# A nanobody against an Actinospica anti-sigma factor antagonist

The target was an anti-sigma factor antagonist from Actinospica, possibly a single domain of it: MASMSVASAFDVRIDRSARQTVVRLIGELDLATCEHMRQAVADDALWDAPVVFDLSALKFCDSSGLRELLDLHRRAAARETPLRLAGVSAEVNRVFELTGALQYFDVYPDVAEALADPAQGSDSGSAGKSADSPES

The starting nanobody, numbered sequentially along its chain: EVQLVESGGGLVQPGGSLRLSCVGSGRTSSANFMGWYRQAPGQEPEFLARILATGRINYADSVKGRFTISRDLAKSTVYLQMDYLKPEDTAVYYCNAWSSRSNKKAWGQGTQVTVSS

Structure prediction before any mutation:
């Protein structure tokens, strides 16, 4: 018998800086944890500055989890801002592909590249980042 | 496996225009973004533009207003229209694509753009 009830299966950590917010999703996002997700991101002030959702520690996301991400997209779109996701696993991205959800998410390799995106406010210095070198 | 082939480079006078094309094969339609970079000899690669699966477009400040990225999904092709070219735009221009499925950027071989009188 595998029991996951002793420790939190899902957590949200919000790191604010002067011009940007990073929201880390940690663990498993599914039917059992959706309400935790909704409560953690409920404050509409979240969208007042550029925000990136870091999914690099998200171990699992099923159809219930996808529905929460689509709800975030809808809230972001209502505020005329993209929903930016970083660190999406191959498995989670395949769910986006198979469901036709890719069109709703700006997905980046990592938080640094997502933060370089000038969706709101200028970050002109990020154009010089060398991590994107063409390698042969 | 994604393969990208750039074309449309060449020699052009200052103030001129060029349109670069990047034709993809394989799973380019599943890419989370595609874009353009350039690299001059002895310089670090410079991001120019990307278009995301959502259709949203990002430009580097250095080319905003002069360069326009677009795509034709039916042809698996991404374009870079470059207007009012300057000698400092001289570089090899690379198309790329990235998907979190592979978590690896695919790069074309590059096309040379030379802006000189």
């Amino acid at each position: 018998m595998a029991s996951m009830s002793v420790a939190s299966a899902f957590d949200v950590r919000i790191d604010r800086s002067a011009r940007q917010t990073v929201v880390r999703l940690i663990g498993e996002l599914d039917l059992a944890t959706c309400e935790h997700m909704r409560q953690a991101v409920a404050d509409d002030a979240l969208w007042d500055a550029p925000v990136v959702f870091d999914l690099s520690a998200l171990k699992f996301c099923d159809s219930s989890g996808l529905r929460e991400l689509l709800d975030l997209h809808r809230r972001a779109a209502a505020r005329e801002t993209p929903l930016r996701l970083a660190g999406v696993s191959a498995e989670v991205n395949r769910v986006f592909e198979l469901t036709g959800a890719l069109q709703y998410f700006d997905v980046y390799p990592d938080v640094a590249e997502a933060l370089a995106d000038p969706a709101q406010g200028s970050d002109s210095g990020s154009a010089g980042k060398s991590a994107d070198s063409p390698e042969s | 496996e994604v393969q990208l082939v750039e074309s449309g480079g060449g020699l052009v006078q200052p103030g001129g225009s060029l349109r670069l094309s990047c034709v993809g094969s394989g799973r380019t339609s599943s890419a989370n973004f595609m874009g353009w970079y350039r690299q001059a000899p002895g310089q670090e690669p410079e991001f120019l533009a990307r278009i995301l699966a959502t259709g949203r477009i990002n430009y580097a400040d250095s080319v905003k207003g002069r360069f326009t990225i677009s795509r034709d999904l039916a042809k698996s092709t991404v374009y870079l229209q470059m207007d009012y070219l300057k000698p400092e735009d001289t570089a090899v221009y690379y198309c790329n694509a990235w998907s979190s499925r592979s978590n690896k950027k695919a790069w074309g071989q590059g096309t040379q753009v030379t802006v000189s009188s």

All structures and outcomes here are a structural model's predictions, plausible but untested by experiment.

## CDR2 and the target's strand

The first mutant was T54D. The binder's T54 lay against target residues Q103 through D106 and hydrogen-bonded to D106. The mutant ranked far worse than the baseline, the best design so far, and could not be placed reliably on the target. Aspartate probably brought a repelling negative charge up to D106.

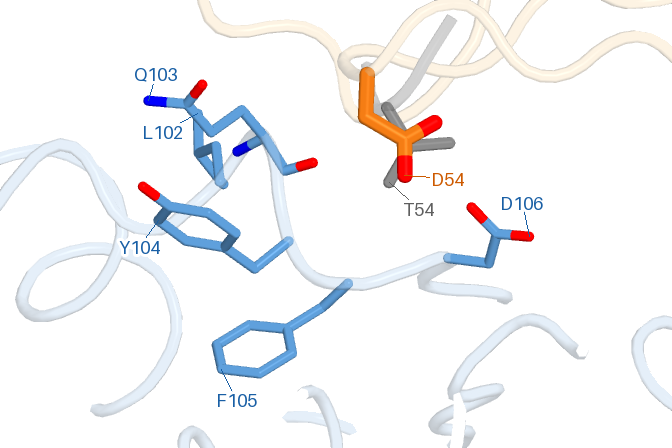
T54D laid onto the earlier pose beside target L102 through D106, with the old side chain gray, the new one orange and the target blue. In every panel, a dashed line is a polar contact in that particular model; the text goes by what most predictions agree on, which may be fewer bonds.

Next came L52I, at a binder leucine resting on the target's D106 and Y108. This also ranked far worse, with no dependable binding arrangement. Isoleucine is just as greasy but branches closer to the backbone, so shape may have been the problem.

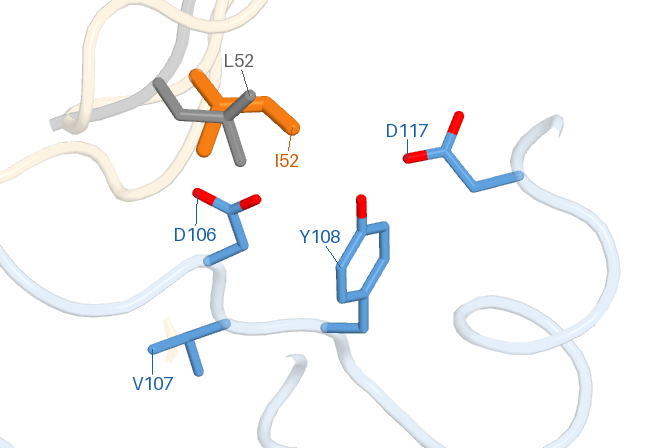
L52I with target D106, V107, Y108 and D117.

## CDR1, CDR3 and the target's helices

N32S, F33P and S100Q were tried together. The binder's N32 and S100 both hydrogen-bonded to target N93, touching V107 and V88 respectively, while F33 leaned on target P109. The combination ranked far worse. No convincing complex emerged, and the blame could not be assigned to any one replacement.

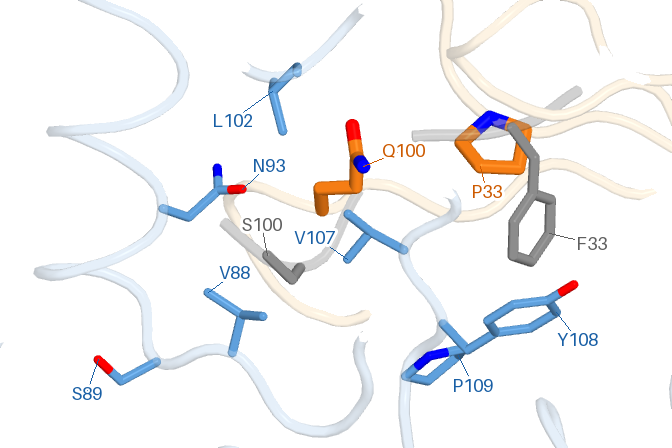
S100Q and F33P with target residues including V88, N93, V107 and P109.

R101S replaced a CDR3 arginine that formed a salt bridge with target E97 but also sat near the positively charged target R94. It ranked better and became the baseline. Serine hydrogen-bonded to the target's N93 and E97, and the binder's S100 moved its hydrogen bond from N93 to the backbone of target V88. A small, neutral side chain likely relieved the repulsion while keeping a polar hold on the helix.

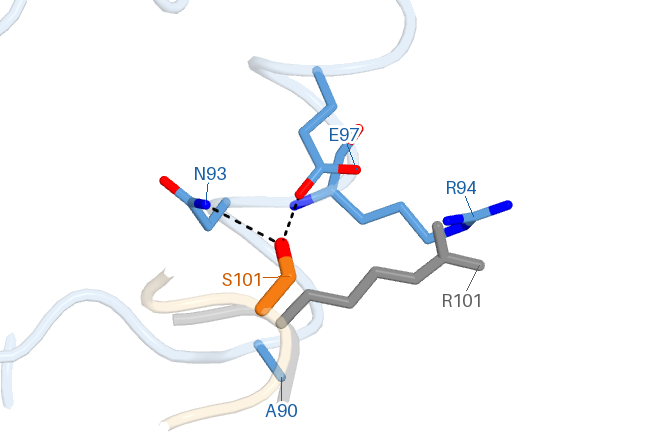
R101S with target A90, N93, R94 and E97.

F33Y added a hydroxyl to the binder ring that lay on target P109, and the mutant ranked worse. Tyrosine made a hydrogen bond to target E113, but the P109 contact was gone. The new bond may have been poor payment for that nonpolar packing.

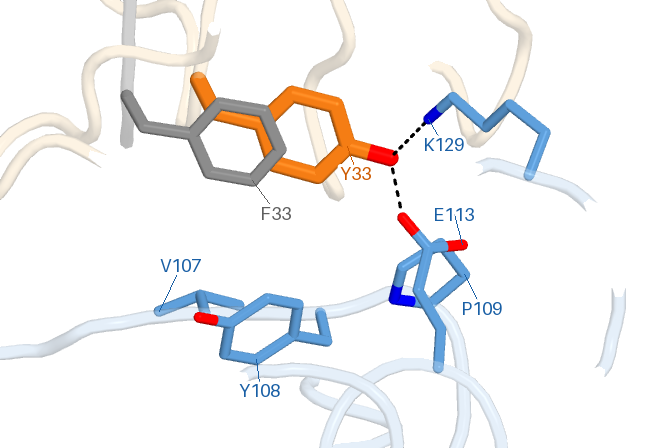
F33Y with target residues including P109 and E113.

## Around the target's Y108 and tail

The next mutant combined L52F, N103G and K105Y. The binder's L52 rested on target D106 and Y108, its N103 had no lasting contact, and its K105 by now only grazed target D132. This set ranked better, and all three replacements were carried forward.

F52 kept the leucine's partners, and G103 stayed clear of the target. Y105 hydrogen-bonded to S130 and lay against S130 and D132 in the target's tail, while the binder's Y37 gained a bond to the backbone of target G128. Either new ring could have helped by offering a broader surface, but their effects were not separated.

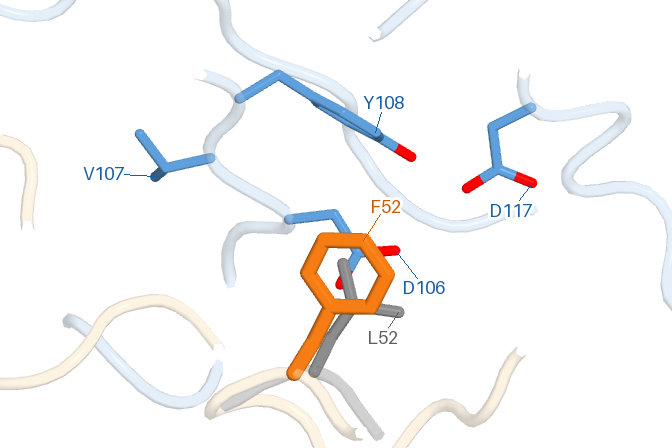
L52F with target D106, V107, Y108 and D117.

W98F shrank a CDR3 ring that spanned the target's V107, Y108 and P109. The ranking stayed about level, and the baseline kept tryptophan. Phenylalanine reached only P109, but the binder's Y105 now touched that proline too, and CDR1 gained hydrogen bonds to target N93 and E97. These gains may have offset the contacts lost here and elsewhere.

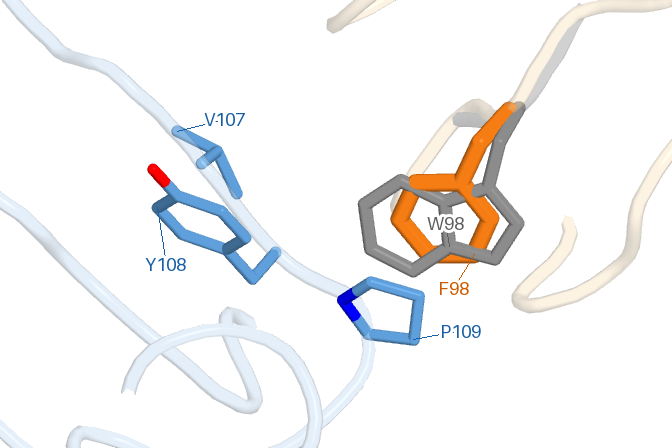
W98F with target V107, Y108 and P109, the old binder laid onto the new pose.

## CDR3 beside the target's V88 and N93

N32T, W98Y and S100F followed. The binder's N32 contacted target N93 and V107, and W98 covered target V107 through P109. S100 sat against target V88 and N93, bonded to the V88 backbone. The mutant ranked far worse. T32 traded the N93 hydrogen bond for one to the V107 backbone, Y98 held only P109, and F100 touched N93 and V107 but left V88. Losing serine's close fit was a plausible cause, though not an isolated one.

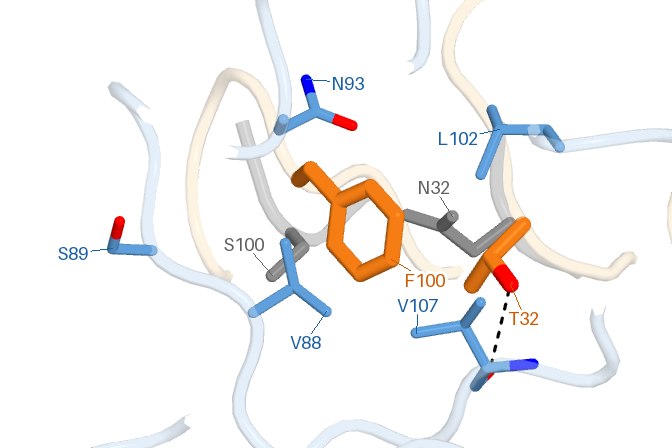
S100F and N32T with target residues including V88, N93 and V107.

S100N changed that same serine, next to target V88 and N93, on its own. It too ranked far worse. Asparagine kept the local contacts, backbone hydrogen bond included, so these did not explain the drop. Farther away, the binder's Y37 and F47 lost target G128, and its R50 lost a salt bridge to target D117. Perhaps even this modest extra bulk altered how the nanobody sat.

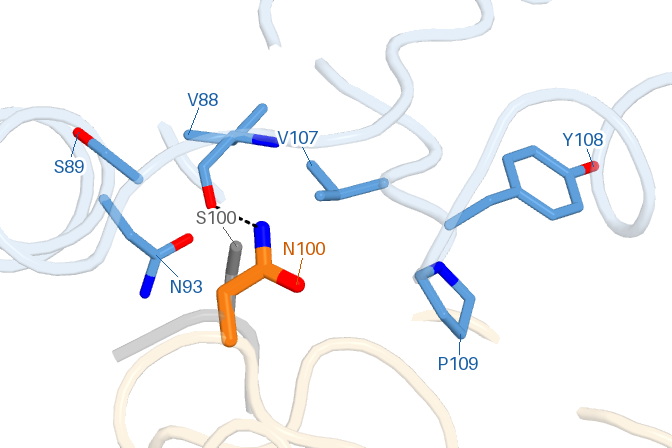
S100N with target residues including V88, S89 and N93.

S101P removed the binder hydroxyl that was hydrogen-bonded to target N93. The result ranked worse than the baseline. Proline nestled against the target's A90 and N93 but could not supply the bond, and the binder's Y37 lost its link to target G128. The missing hydroxyl or a stiffer loop could have been responsible.

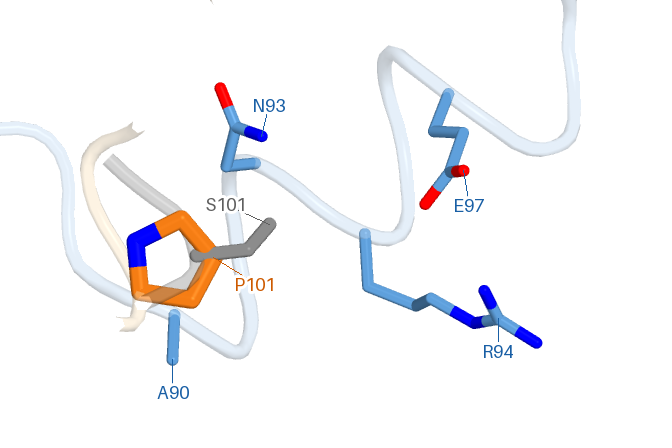
S101P with target A90, N93, R94 and E97.

## The target's acidic patch at E113 and D117

A53Q, N58L and W98V came as a set. The binder's A53 touched target L102, N58 hydrogen-bonded to target D117, and W98 lay over target V107 through P109. Together the replacements ranked far worse, and the nanobody shifted position. Q53 still touched L102, L58 met D117 without a hydrogen bond, and V98 retained only P109. Leucine is a poor partner for a carboxylate, which may have contributed, as may the loss of the ring at 98.

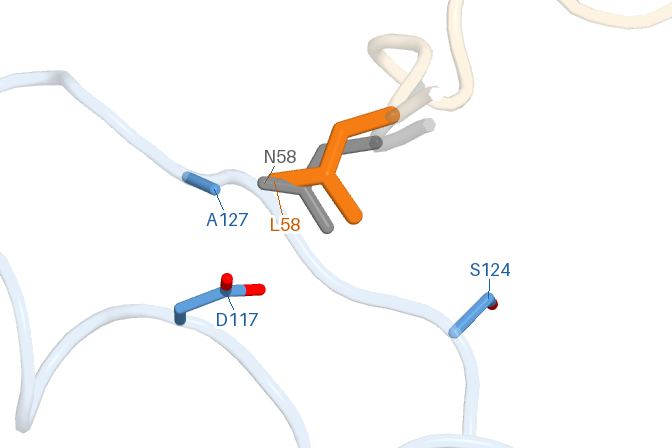
N58L with target D117, S124 and A127.

Another mutant carried R50L, F52T and S100L. The binder's R50 formed salt bridges with target E113 and D117, F52 rested on target D106 and Y108, and S100 bonded to the target's V88 backbone. It ranked far worse. In a displaced complex, L50 only brushed D117, T52 bonded to D106 but left Y108, and L100 stayed by V88 without the hydrogen bond. The binder's N32 also lost target N93 and V107. Several anchors had gone at once, and any of them could have mattered.

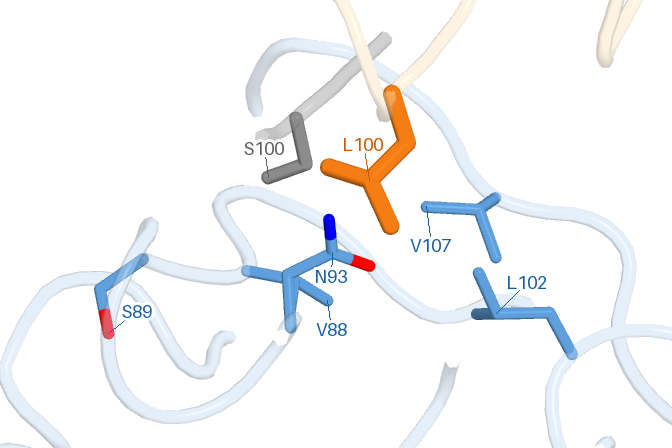
S100L with target residues including V88, N93 and V107.

R50Y, W98M and S101Y altered the binder's arginine at the acidic patch, its tryptophan over target V107 through P109, and its serine bonded to target N93. The ranking was far worse, with no trustworthy complex to inspect. Losing the positive charge and crowding the helix were both possible causes.

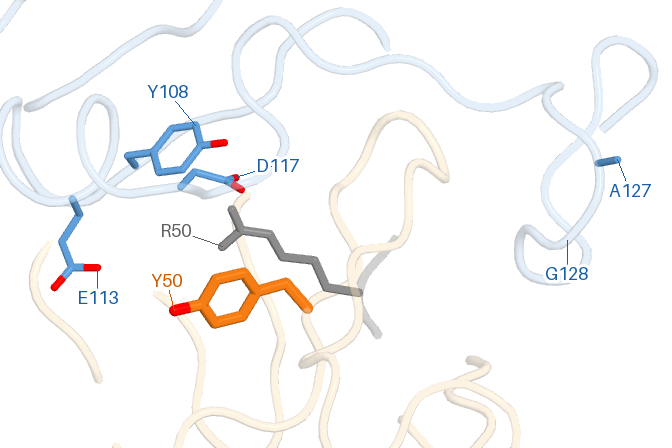
R50Y with target residues including Y108, E113 and D117.

## The rim and center of CDR1 and CDR2

S29G, A31I and I57T fell at the edge of the interface. The binder's S29 just brushed target L102, while A31 and I57 had no persistent partners. The mutant ranked better and took over as the baseline.

G29 lightly touched the target's E97 and L102, I31 grazed L102, and T57 made no regular contact. The binder's S30 gave up its packing against E97 and gained a backbone hydrogen bond to target N93. CDR1 may have settled more comfortably on the helix, but such small changes did not clearly account for the gain.

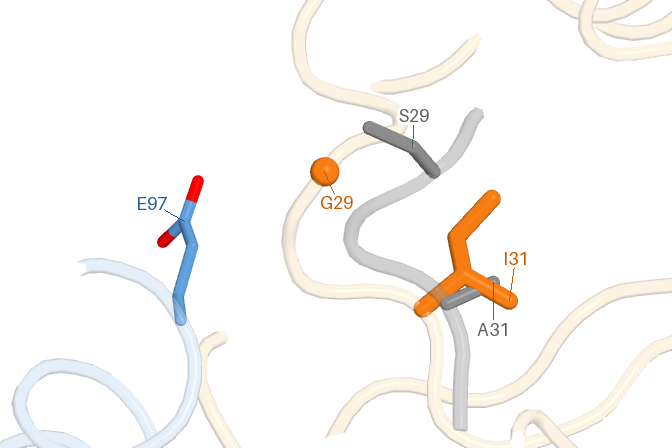
S29G and A31I with target E97.

Then came R50V, F52V and Y105F. The binder's R50 paired with target E113, F52 lay on target D106 and Y108, and Y105 touched target D132. This mutant ranked far worse, and the nanobody moved. V50 met target P118 with no salt bridge, V52 kept only D106, and F105 shifted to target A131. The binder's N58 also lost its bond to target D117. The valines probably offered too little reach, and no charge for the acidic patch.

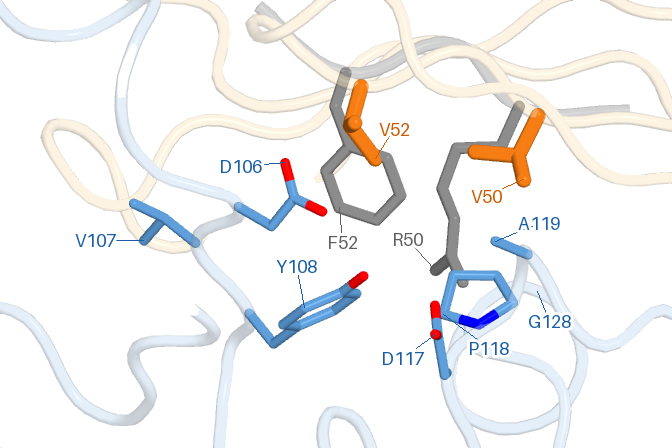
F52V and R50V with target residues including D106, Y108, D117 and P118.

R50Y, F52P and T54L again changed the binder's partners for target E113 and Y108, along with the threonine bonded to target D106. The set ranked far worse. In the shifted complex, Y50 hydrogen-bonded to target R84 and Y108, P52 scarcely reached the strand, and L54 bonded to D106 through its backbone. The binder's S30 and N32 both lost their bonds to target N93, suggesting that disturbing CDR2 unsettled CDR1 as well.

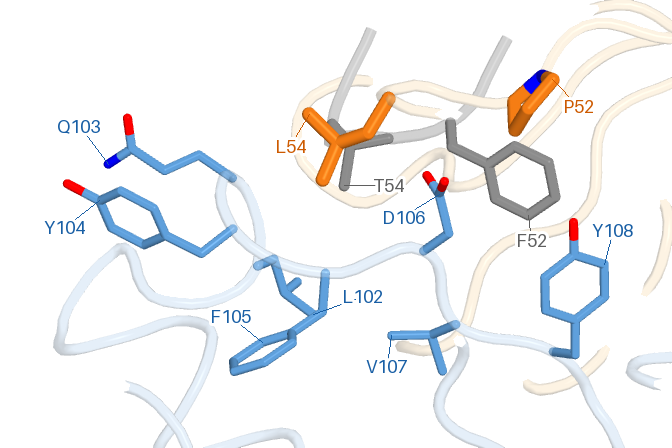
T54L and F52P with target L102 through Y108.

## What this target wants

The best design carried S29G, A31I, L52F, I57T, R101S, N103G and K105Y. It ranked far better than the start, with a confidently predicted interface: EVQLVESGGGLVQPGGSLRLSCVGSGRTGSINFMGWYRQAPGQEPEFLARIFATGRTNYADSVKGRFTISRDLAKSTVYLQMDYLKPEDTAVYYCNAWSSSSGKYAWGQGTQVTVSS

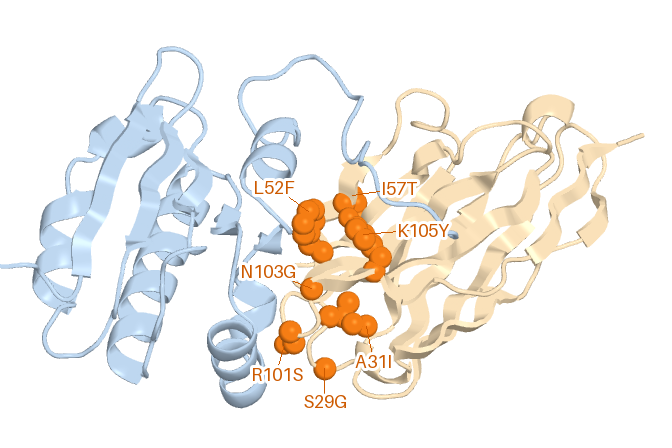
The final complex, with the target pale blue, the binder pale orange and side chains that differ from the start as orange spheres.

The predictions favored a CDR2 fitted closely to the target's strand, with threonine at binder position 54 bonded to D106 and phenylalanine or leucine at 52 against Y108. The target's acidic residues were met by the binder's R50 at E113, R56 at D106 and D117, and N58 at D117. Every mutant lacking R50 ranked far worse, although each had other replacements and R56 was never varied.

Over target P109, the predictions favored phenylalanine at binder position 33 and accepted tryptophan or phenylalanine at 98. Near target V88 and N93, they favored small polar side chains: serines at 100 and 101, accompanied by N32. The binder's Y94, Y105 and W107 lay along the target's tail, with their individual value unresolved.

The predictions argued against negative charge beside target D106, arginine near target R94, isoleucine at binder position 52, tyrosine at 33, proline at 101 and larger side chains at 100.